Mutational analysis of a nanobody designed against a YbaB/EbfC family protein

The target is a YbaB/EbfC DNA-binding family protein from Nocardiaceae. The site spans helices and adjoining loops, where exposed hydrophobic side chains lie among charged ones. All structures and binding outcomes here are computational predictions, and none comes from an assay.

Target sequence: MFPPTPPPAGTTAAVSNRSGTVSVRTTEQGLPLDLRIDPRELRYGGQRLADEILTLCRRSAMEAGARRRDELARDGMPAEILDKLGLPTRADVAAAQAIEDEEEPTPTSWMRPL

Starting nanobody: QVQLQESGGGLEQAGDSLRLSCAASGLTGSNAIMGWFRQAPGKEREFVAYIDWSDGDTYYTNSVKGRFTISRDNAKNTVYLQMNSLKPEDTAVYYCARIYKFKGGSTDENYDYWGQGTQVTVSS

A model of the two together, with the target as the first chain:
């Protein structure tokens, strides 16, 4: 007879950039678990790619947090408590995605040679 | 690592009182809520009450409001659920939980922990 073990840390989520050439998977705390980069991205300089990966990690963490919110809501946790926990809604994820898309950096700073 | 141990369950008559305890061991911290959930046979688990470890704020599901009181003892790292005016509908396995807040740091306290459960049976 095994006592139940606690579940492992948080849910995970995977997200990709618009072109699908970079994909990351993180925990809800943003710990990277997997990273996939299309070799074509290597042509655009390391700093641009690094910034994009960091952006995707933030998005992945937020998506994982929204999944956690959904799971706790299914356990009966009221929305006001979920808000107090700081868990994002699906609308929050969509809004953050829209803001990040508008703030996508202009390529001039990314065009430096390596 | 946080471990949670519930105690105090048992068989009671309708109208009686019972106090559940949940002793937490492991890392301390205020980036969490502590709460009670319950699951009756054949039903989904439901929220009962919480206490926010940082500010002591409490919340109760409507069916227990006015009858149940959640409290804490910070020195003992223990949460209590005082259950008054028990009803047969309160019959369930009661689980203690420590649920981290999303905006917590990257510490071991960023995991959710659940106790093993304690049976409460209220006969009419």
């Amino acid at each position: 007879m095994f006592p139940p073990t606690p579940p492992p840390a948080g849910t995970t989520a995977a997200v990709s950039n618009r072109s699908g050439t970079v994909s990351v998977r993180t925990t809800e705390q943003g710990l990277p678990l997997d990273l996939r980069i299309d070799p074509r991205e290597l042509r655009y300089g390391g700093q641009r790619l690094a910034d994009e990966i960091l952006t995707l990690c933030r998005r992945s963490a937020m998506e994982a947090g929204a999944r956690r919110r959904d799971e706790l809501a299914r356990d009966g946790m009221p929305a006001e408590i979920l808000d107090k926990l700081g868990l994002p809604t699906r609308a929050d994820v969509a809004a953050a995605q829209a803001i990040e898309d508008e703030e996508e950096p202009t390529p001039t700073s990314w065009m430096r040679p390596l | 690592q946080v471990q949670l141990q519930e105690s105090g369950g048992g068989l009671e008559q309708a109208g009686d009182s019972l106090r559940l305890s949940c002793a937490a061991s492991g890392l301390t911290g205020s980036n969490a809520i502590m709460g009670w959930f319950r699951q009756a046979p054949g039903k989904e688990r439901e929220f009962v009450a919480y206490i926010d470890w940082s500010d002591g704020d409490t919340y109760y599901t409507n069916s227990v409001k006015g009858r149940f009181t959640i409290s804490r003892d910070n020195a003992k790292n223990t949460v209590y659920l005082q259950m008054n005016s028990l009803k047969p509908e309160d019959t369930a396995v009661y689980y203690c939980a420590r649920i981290y807040k999303f905006k917590g740091g990257s510490t071991d306290e960023n995991y959710d922990y659940w106790g093993q459960g304690t049976q409460v049976t209220v006969s009419s």

Numbering is sequential along each chain, not by an antibody scheme. Initially, binder framework residues Phe37 and Phe47 rest on target Met77, CDR2 meets target Ile81 and Lys84, and CDR3 reaches target Glu28, Arg68, Leu72 and the Leu85–Pro88 segment. Each design is made from and compared with the baseline, the best design so far.

Design 1. The predicted consequence of Y100S and F102M is preserved binding. In CDR3, Ser100 gives up the tyrosine's hydrogen bond to target Glu28 and its packing, but keeps the backbone hydrogen bond to Arg68. Met102 loses target Glu28 and Gly65 while still covering Gly86–Pro88 in a shifted pose, suggesting that a flexible hydrophobic chain can stand in for the ring. The baseline is unchanged.

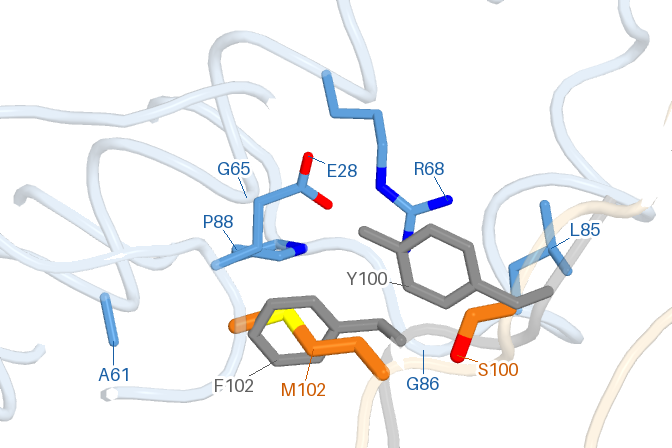
F102M and Y100S, with old side chains in gray, new ones in orange, and target residues including Glu28, Arg68 and Pro88 in blue. Throughout, dashed lines are the polar contacts of just the one model drawn; the description keeps to bonds found in a majority of the models.

Design 2. With G29S and G105A, computed binding holds steady. Neither position, in CDR1 and CDR3 respectively, has a lasting target contact before or after. Binder Phe102 loses some packing and its backbone hydrogen bond with target Leu85, at no evident cost. Neither mutation is kept.

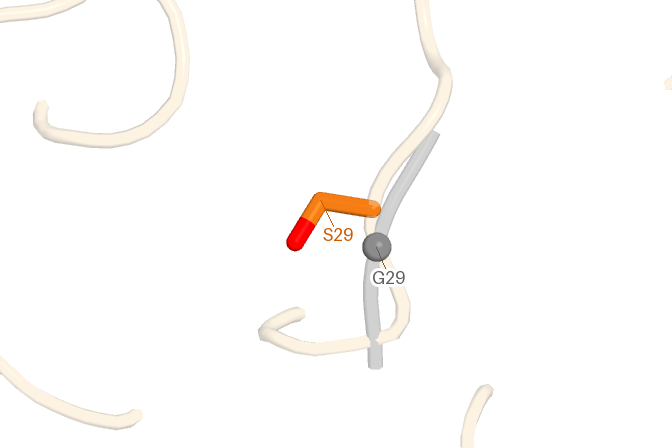
G29S, with no target residue near enough to draw.

Design 3. Bearing Y50L and K101I, the binder is predicted to bind with about the same strength. Leu50 in CDR2 keeps target Ile81 and adds Met77, while Ile101 in CDR3 lies against target Leu85 as the lysine did. Both exchanges appear to trade one nonpolar contact surface for another, and the baseline stands.

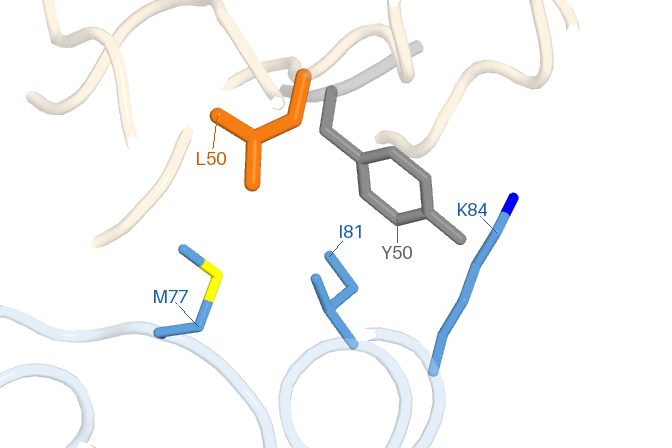
Y50L beside target Met77, Ile81 and Lys84.

Design 4. In the model, I99L and G105I render the binder far stickier toward the target. Ile99 touched only target Leu72, whereas the differently branched Leu99 also reaches Met77 and Leu85. Ile105 lies against target Arg58, where glycine had no stable contact. The pose shifts, and framework Arg45 gains a salt bridge with target Asp75. Fuller hydrophobic packing by CDR3 probably explains the gain, though neither mutation is isolated. This design becomes the baseline.

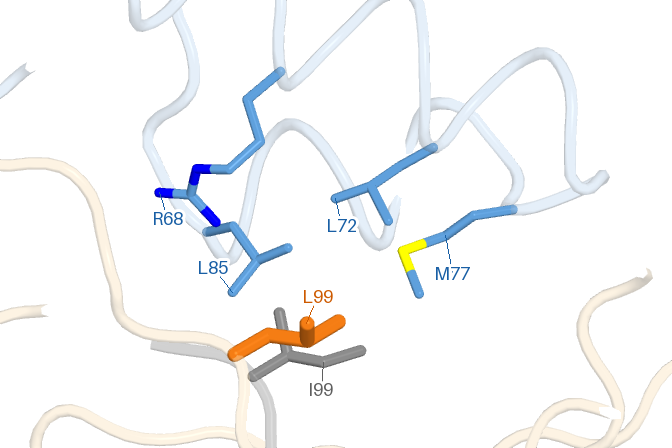
I99L with target Arg68, Leu72, Met77 and Leu85.

Design 5. The Y50F, N110L variant is judged equivalent to the baseline in predicted binding. Without the hydroxyl, the ring at binder position 50 exchanges target Ile81 for Met77. In CDR3, Leu110 only grazes target Gln29, with which Asn110 made a backbone hydrogen bond. Packing gains and losses elsewhere may offset each other, and neither mutation is retained.

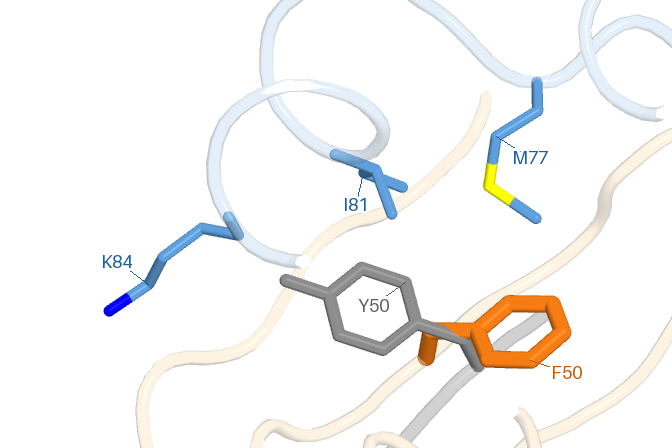
Y50F near target Met77, Ile81 and Lys84.

Design 6. With I33L, Y50I and T107S, the binder is expected to bind more tightly. Leu33 in CDR1 keeps target Leu85 but leaves Lys84, Ile50 stays on target Ile81, and CDR3 position 107 remains without a lasting contact. The benefit may be indirect: binder Tyr59 gains a hydrogen bond to target Lys84 and contact with Glu80, and binder Phe37 regains target Met77. All three mutations enter the baseline.

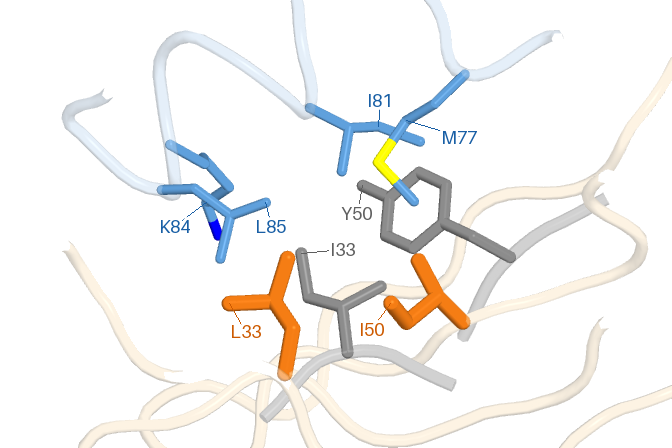
I33L and Y50I with target Met77, Ile81, Lys84 and Leu85.

Design 7. The predicted consequence of D55W and F102W is greatly weakened binding. In the baseline, CDR2 Asp55 forms a salt bridge with target Lys84, and Phe102 nestles among target Glu28, Ala61, Gly65 and Gly86–Pro88. The variant cannot be placed reliably, so the lost charge and crowding by the larger ring are only possible causes. It is set aside.

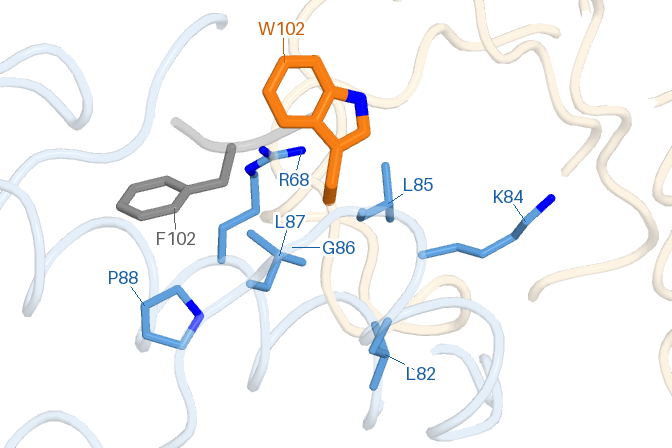
F102W laid onto the earlier design's pose, with target residues including Arg68 and Lys84–Pro88.

Design 8. With L99I and I105A, computed binding weakens sharply. Ile99 still touches target Leu72 and Leu85, but the short Ala105 loses target Arg58 and only brushes Gln29. Binder Ser106 also loses its backbone hydrogen bond with Gln29. The result mirrors design 4, again pointing to this pair of positions without separating them. Leu99 and Ile105 stay.

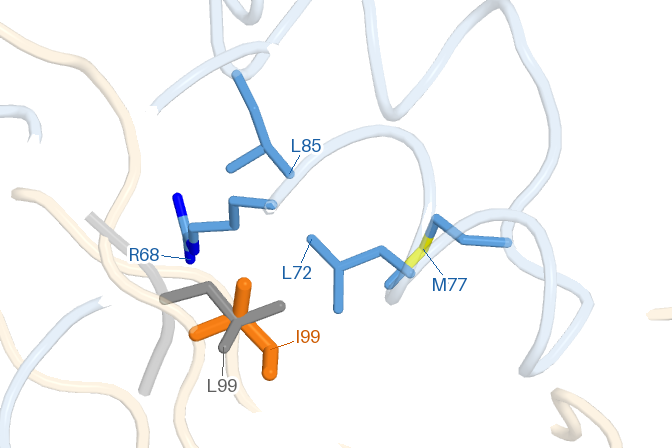
L99I with target Arg68, Leu72, Met77 and Leu85.

Design 9. Bearing L99G, G104L and N110D, the binder is predicted to bind far less strongly. No dependable pose emerges, so new contacts cannot be read. Gly99 removes the side chain that met target Leu72 and Leu85, Leu104 adds bulk near target Glu28 and Gln29, and Asp110 introduces charge at a position bonded to Gln29. Any of these could contribute, and none is kept.

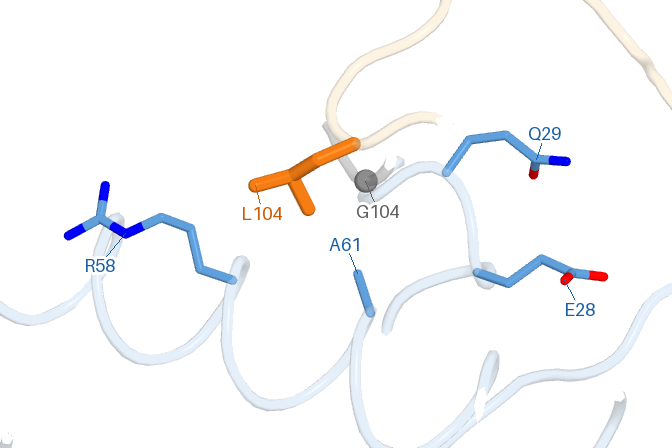
G104L with target Glu28, Gln29, Arg58 and Ala61.

Design 10. As modelled, D55N, L99P and I105W leave the binder much less sticky toward the target. Neutral Asn55 forfeits the salt bridge with target Lys84, while Pro99 loses target Leu72 and may constrain the CDR3 backbone. Trp105 spreads over target Gly30, Cys57 and Arg58, but this wider contact does not rescue the combination. The baseline stands.

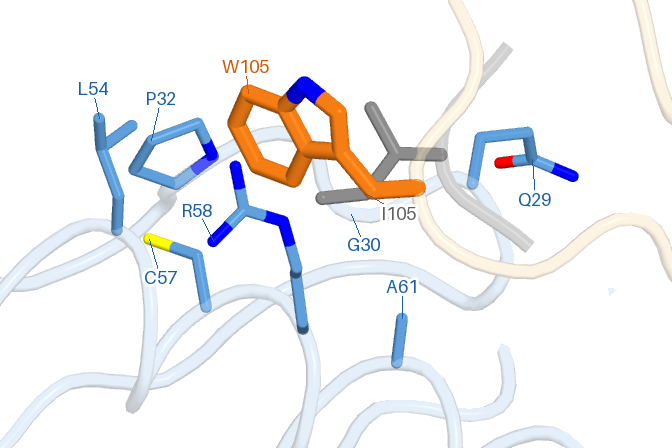
I105W among target residues including Gly30, Cys57 and Arg58.

Design 11. The L33D, L99M, F102Y variant is judged worse than the baseline in predicted binding. Asp33 and Met99 keep their predecessors' partners, while Tyr102 loses target Glu28 and Ala61. A carboxylate against target Leu85 and an added hydroxyl on a packed ring may both be costly to strip of water. The mutations are dropped.

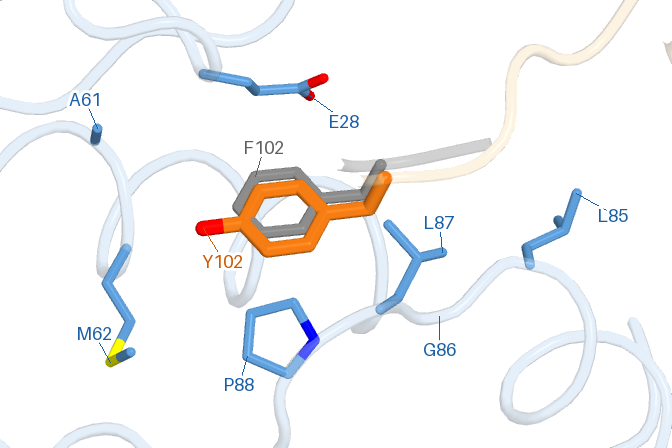
F102Y with target Glu28, Ala61, Met62 and Leu85–Pro88.

Design 12. With Y100R and S107T, the binder is expected to bind about as tightly. Arg100 loses the tyrosine's hydrogen bonds to target Glu28 and Gln29 but keeps the backbone bond to Arg68, and Thr107 merely skims target Leu31. Binder Tyr111 gains packing against Gln29 and Arg68, perhaps compensating. As in design 1, the ring at position 100 seems dispensable. The baseline is unchanged.

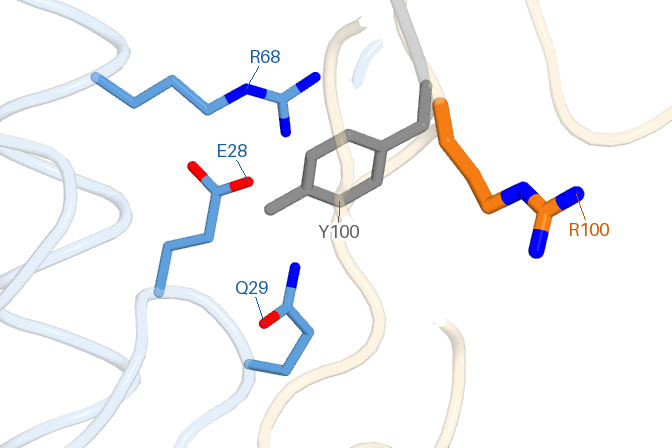
Y100R beside target Glu28, Gln29 and Arg68.

Design 13. The predicted consequence of Y59S, G104F and S107A is weakened binding. Tyr59 in CDR2 spanned target Glu80, Ile81 and Lys84 and hydrogen-bonded to the lysine, whereas the small serine reaches only Ile81. Phe104 and Ala107 find no lasting partner. The pose shifts and binder Ile105 leaves target Arg58, so losses in both loops may matter. The design is not retained.

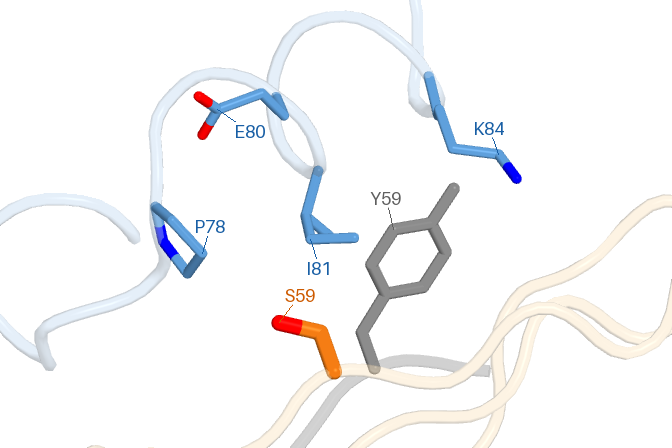
Y59S with target Pro78, Glu80, Ile81 and Lys84.

Design 14. With I50M and D52E, computed binding holds steady. Met50 contacts target Met77 instead of Ile81, remaining on the same hydrophobic patch. Glu52 in CDR2 preserves both the packing and the salt bridge with target Lys84, suggesting that a longer acidic side chain fits here too. The baseline stays as it is.

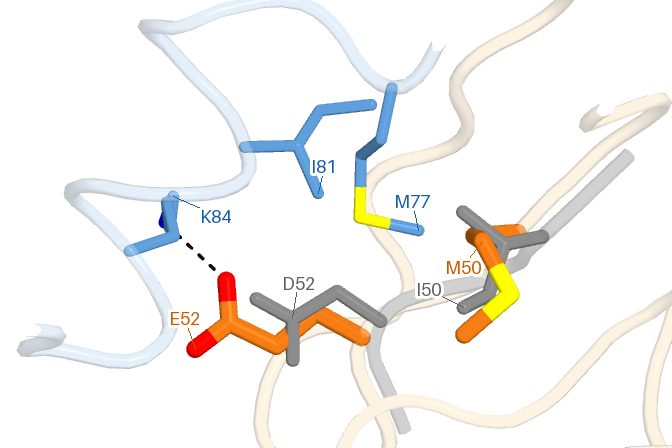
D52E and I50M near target Met77, Ile81 and Lys84.

Design 15. Bearing F102D and S106Q, the binder is predicted to bind less strongly. Asp102 keeps none of the phenylalanine's contacts, plausibly because a short, charged group is ill suited to that largely nonpolar surface. Gln106 touches target Leu31 but loses the serine's backbone hydrogen bond with Gln29. The pose shifts, and binder Ile105 parts from target Arg58. Neither mutation is kept.

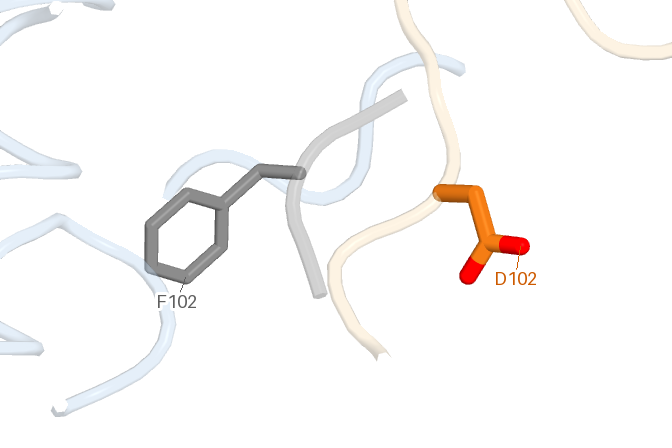
F102D, with the old binder laid onto the new pose and no target residue near enough to draw.

Design 16. In the model, Y100R and N110Q render the binder stickier toward the target. Arg100 again keeps only the backbone bond to target Arg68, and Gln110 scarcely reaches Gln29, so their own contacts do not explain the gain. Nearby, binder Phe102 trades target Glu28 for Met62, while binder Glu109 gains a backbone hydrogen bond to Gln29 and binder Tyr111 settles against it. Since Y100R brings no gain alongside S107T in design 12, N110Q or the pairing may be adjusting CDR3 favorably. Both mutations are kept.

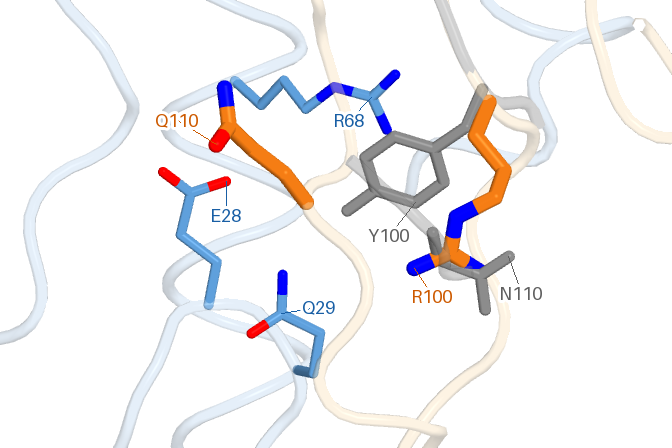
Y100R and N110Q with target Glu28, Gln29 and Arg68.

Design 16 is the best overall, with a confidently modelled interface and far better predicted binding than the starting nanobody. It carries I33L, Y50I, I99L, Y100R, G105I, T107S and N110Q.

Final sequence: QVQLQESGGGLEQAGDSLRLSCAASGLTGSNALMGWFRQAPGKEREFVAIIDWSDGDTYYTNSVKGRFTISRDNAKNTVYLQMNSLKPEDTAVYYCARLRKFKGISSDEQYDYWGQGTQVTVSS

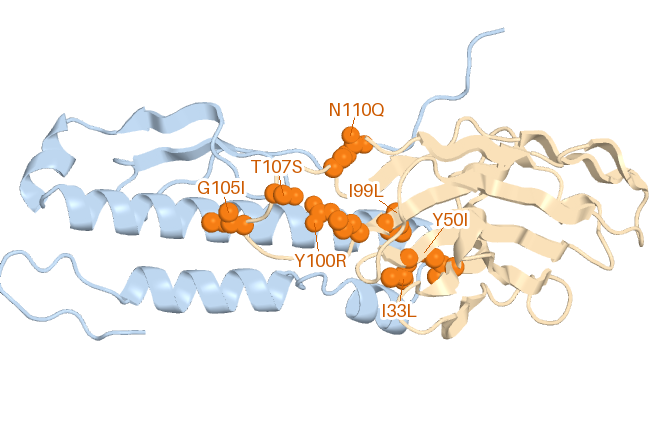
The final complex, with the target in pale blue, the binder in pale orange and side chains that differ from the start as orange spheres.

Against this target, the predictions favor well-fitted hydrophobic side chains in CDR3. Binder Leu99, on target Leu72 and Leu85, and binder Ile105, on target Cys57 and Arg58, together give the largest gain. Binder position 102 suits phenylalanine against target Gly86–Pro88, with methionine tolerated in the starting background. Position 100 is more permissive, probably because tyrosine, serine and arginine all keep the backbone bond to target Arg68, and arginine paired with Gln110 fares best.

Outside CDR3, the models favor nonpolar cover for target Met77, Ile81 and Leu85, supplied by binder Leu33, Phe37, Phe47 and Ile50, although position 50 accepts several hydrophobic residues. Target Lys84 is best met by acidic side chains at binder positions 52, 55 and 57, together with Tyr59.

The predictions disfavor charge at binder positions 33 or 102, a larger ring at 102, replacement of Leu99, small residues at 59 or 105, loss of the acid at 55, and bulk at 104. Each of these appears only alongside other mutations, so its individual cost remains an inference.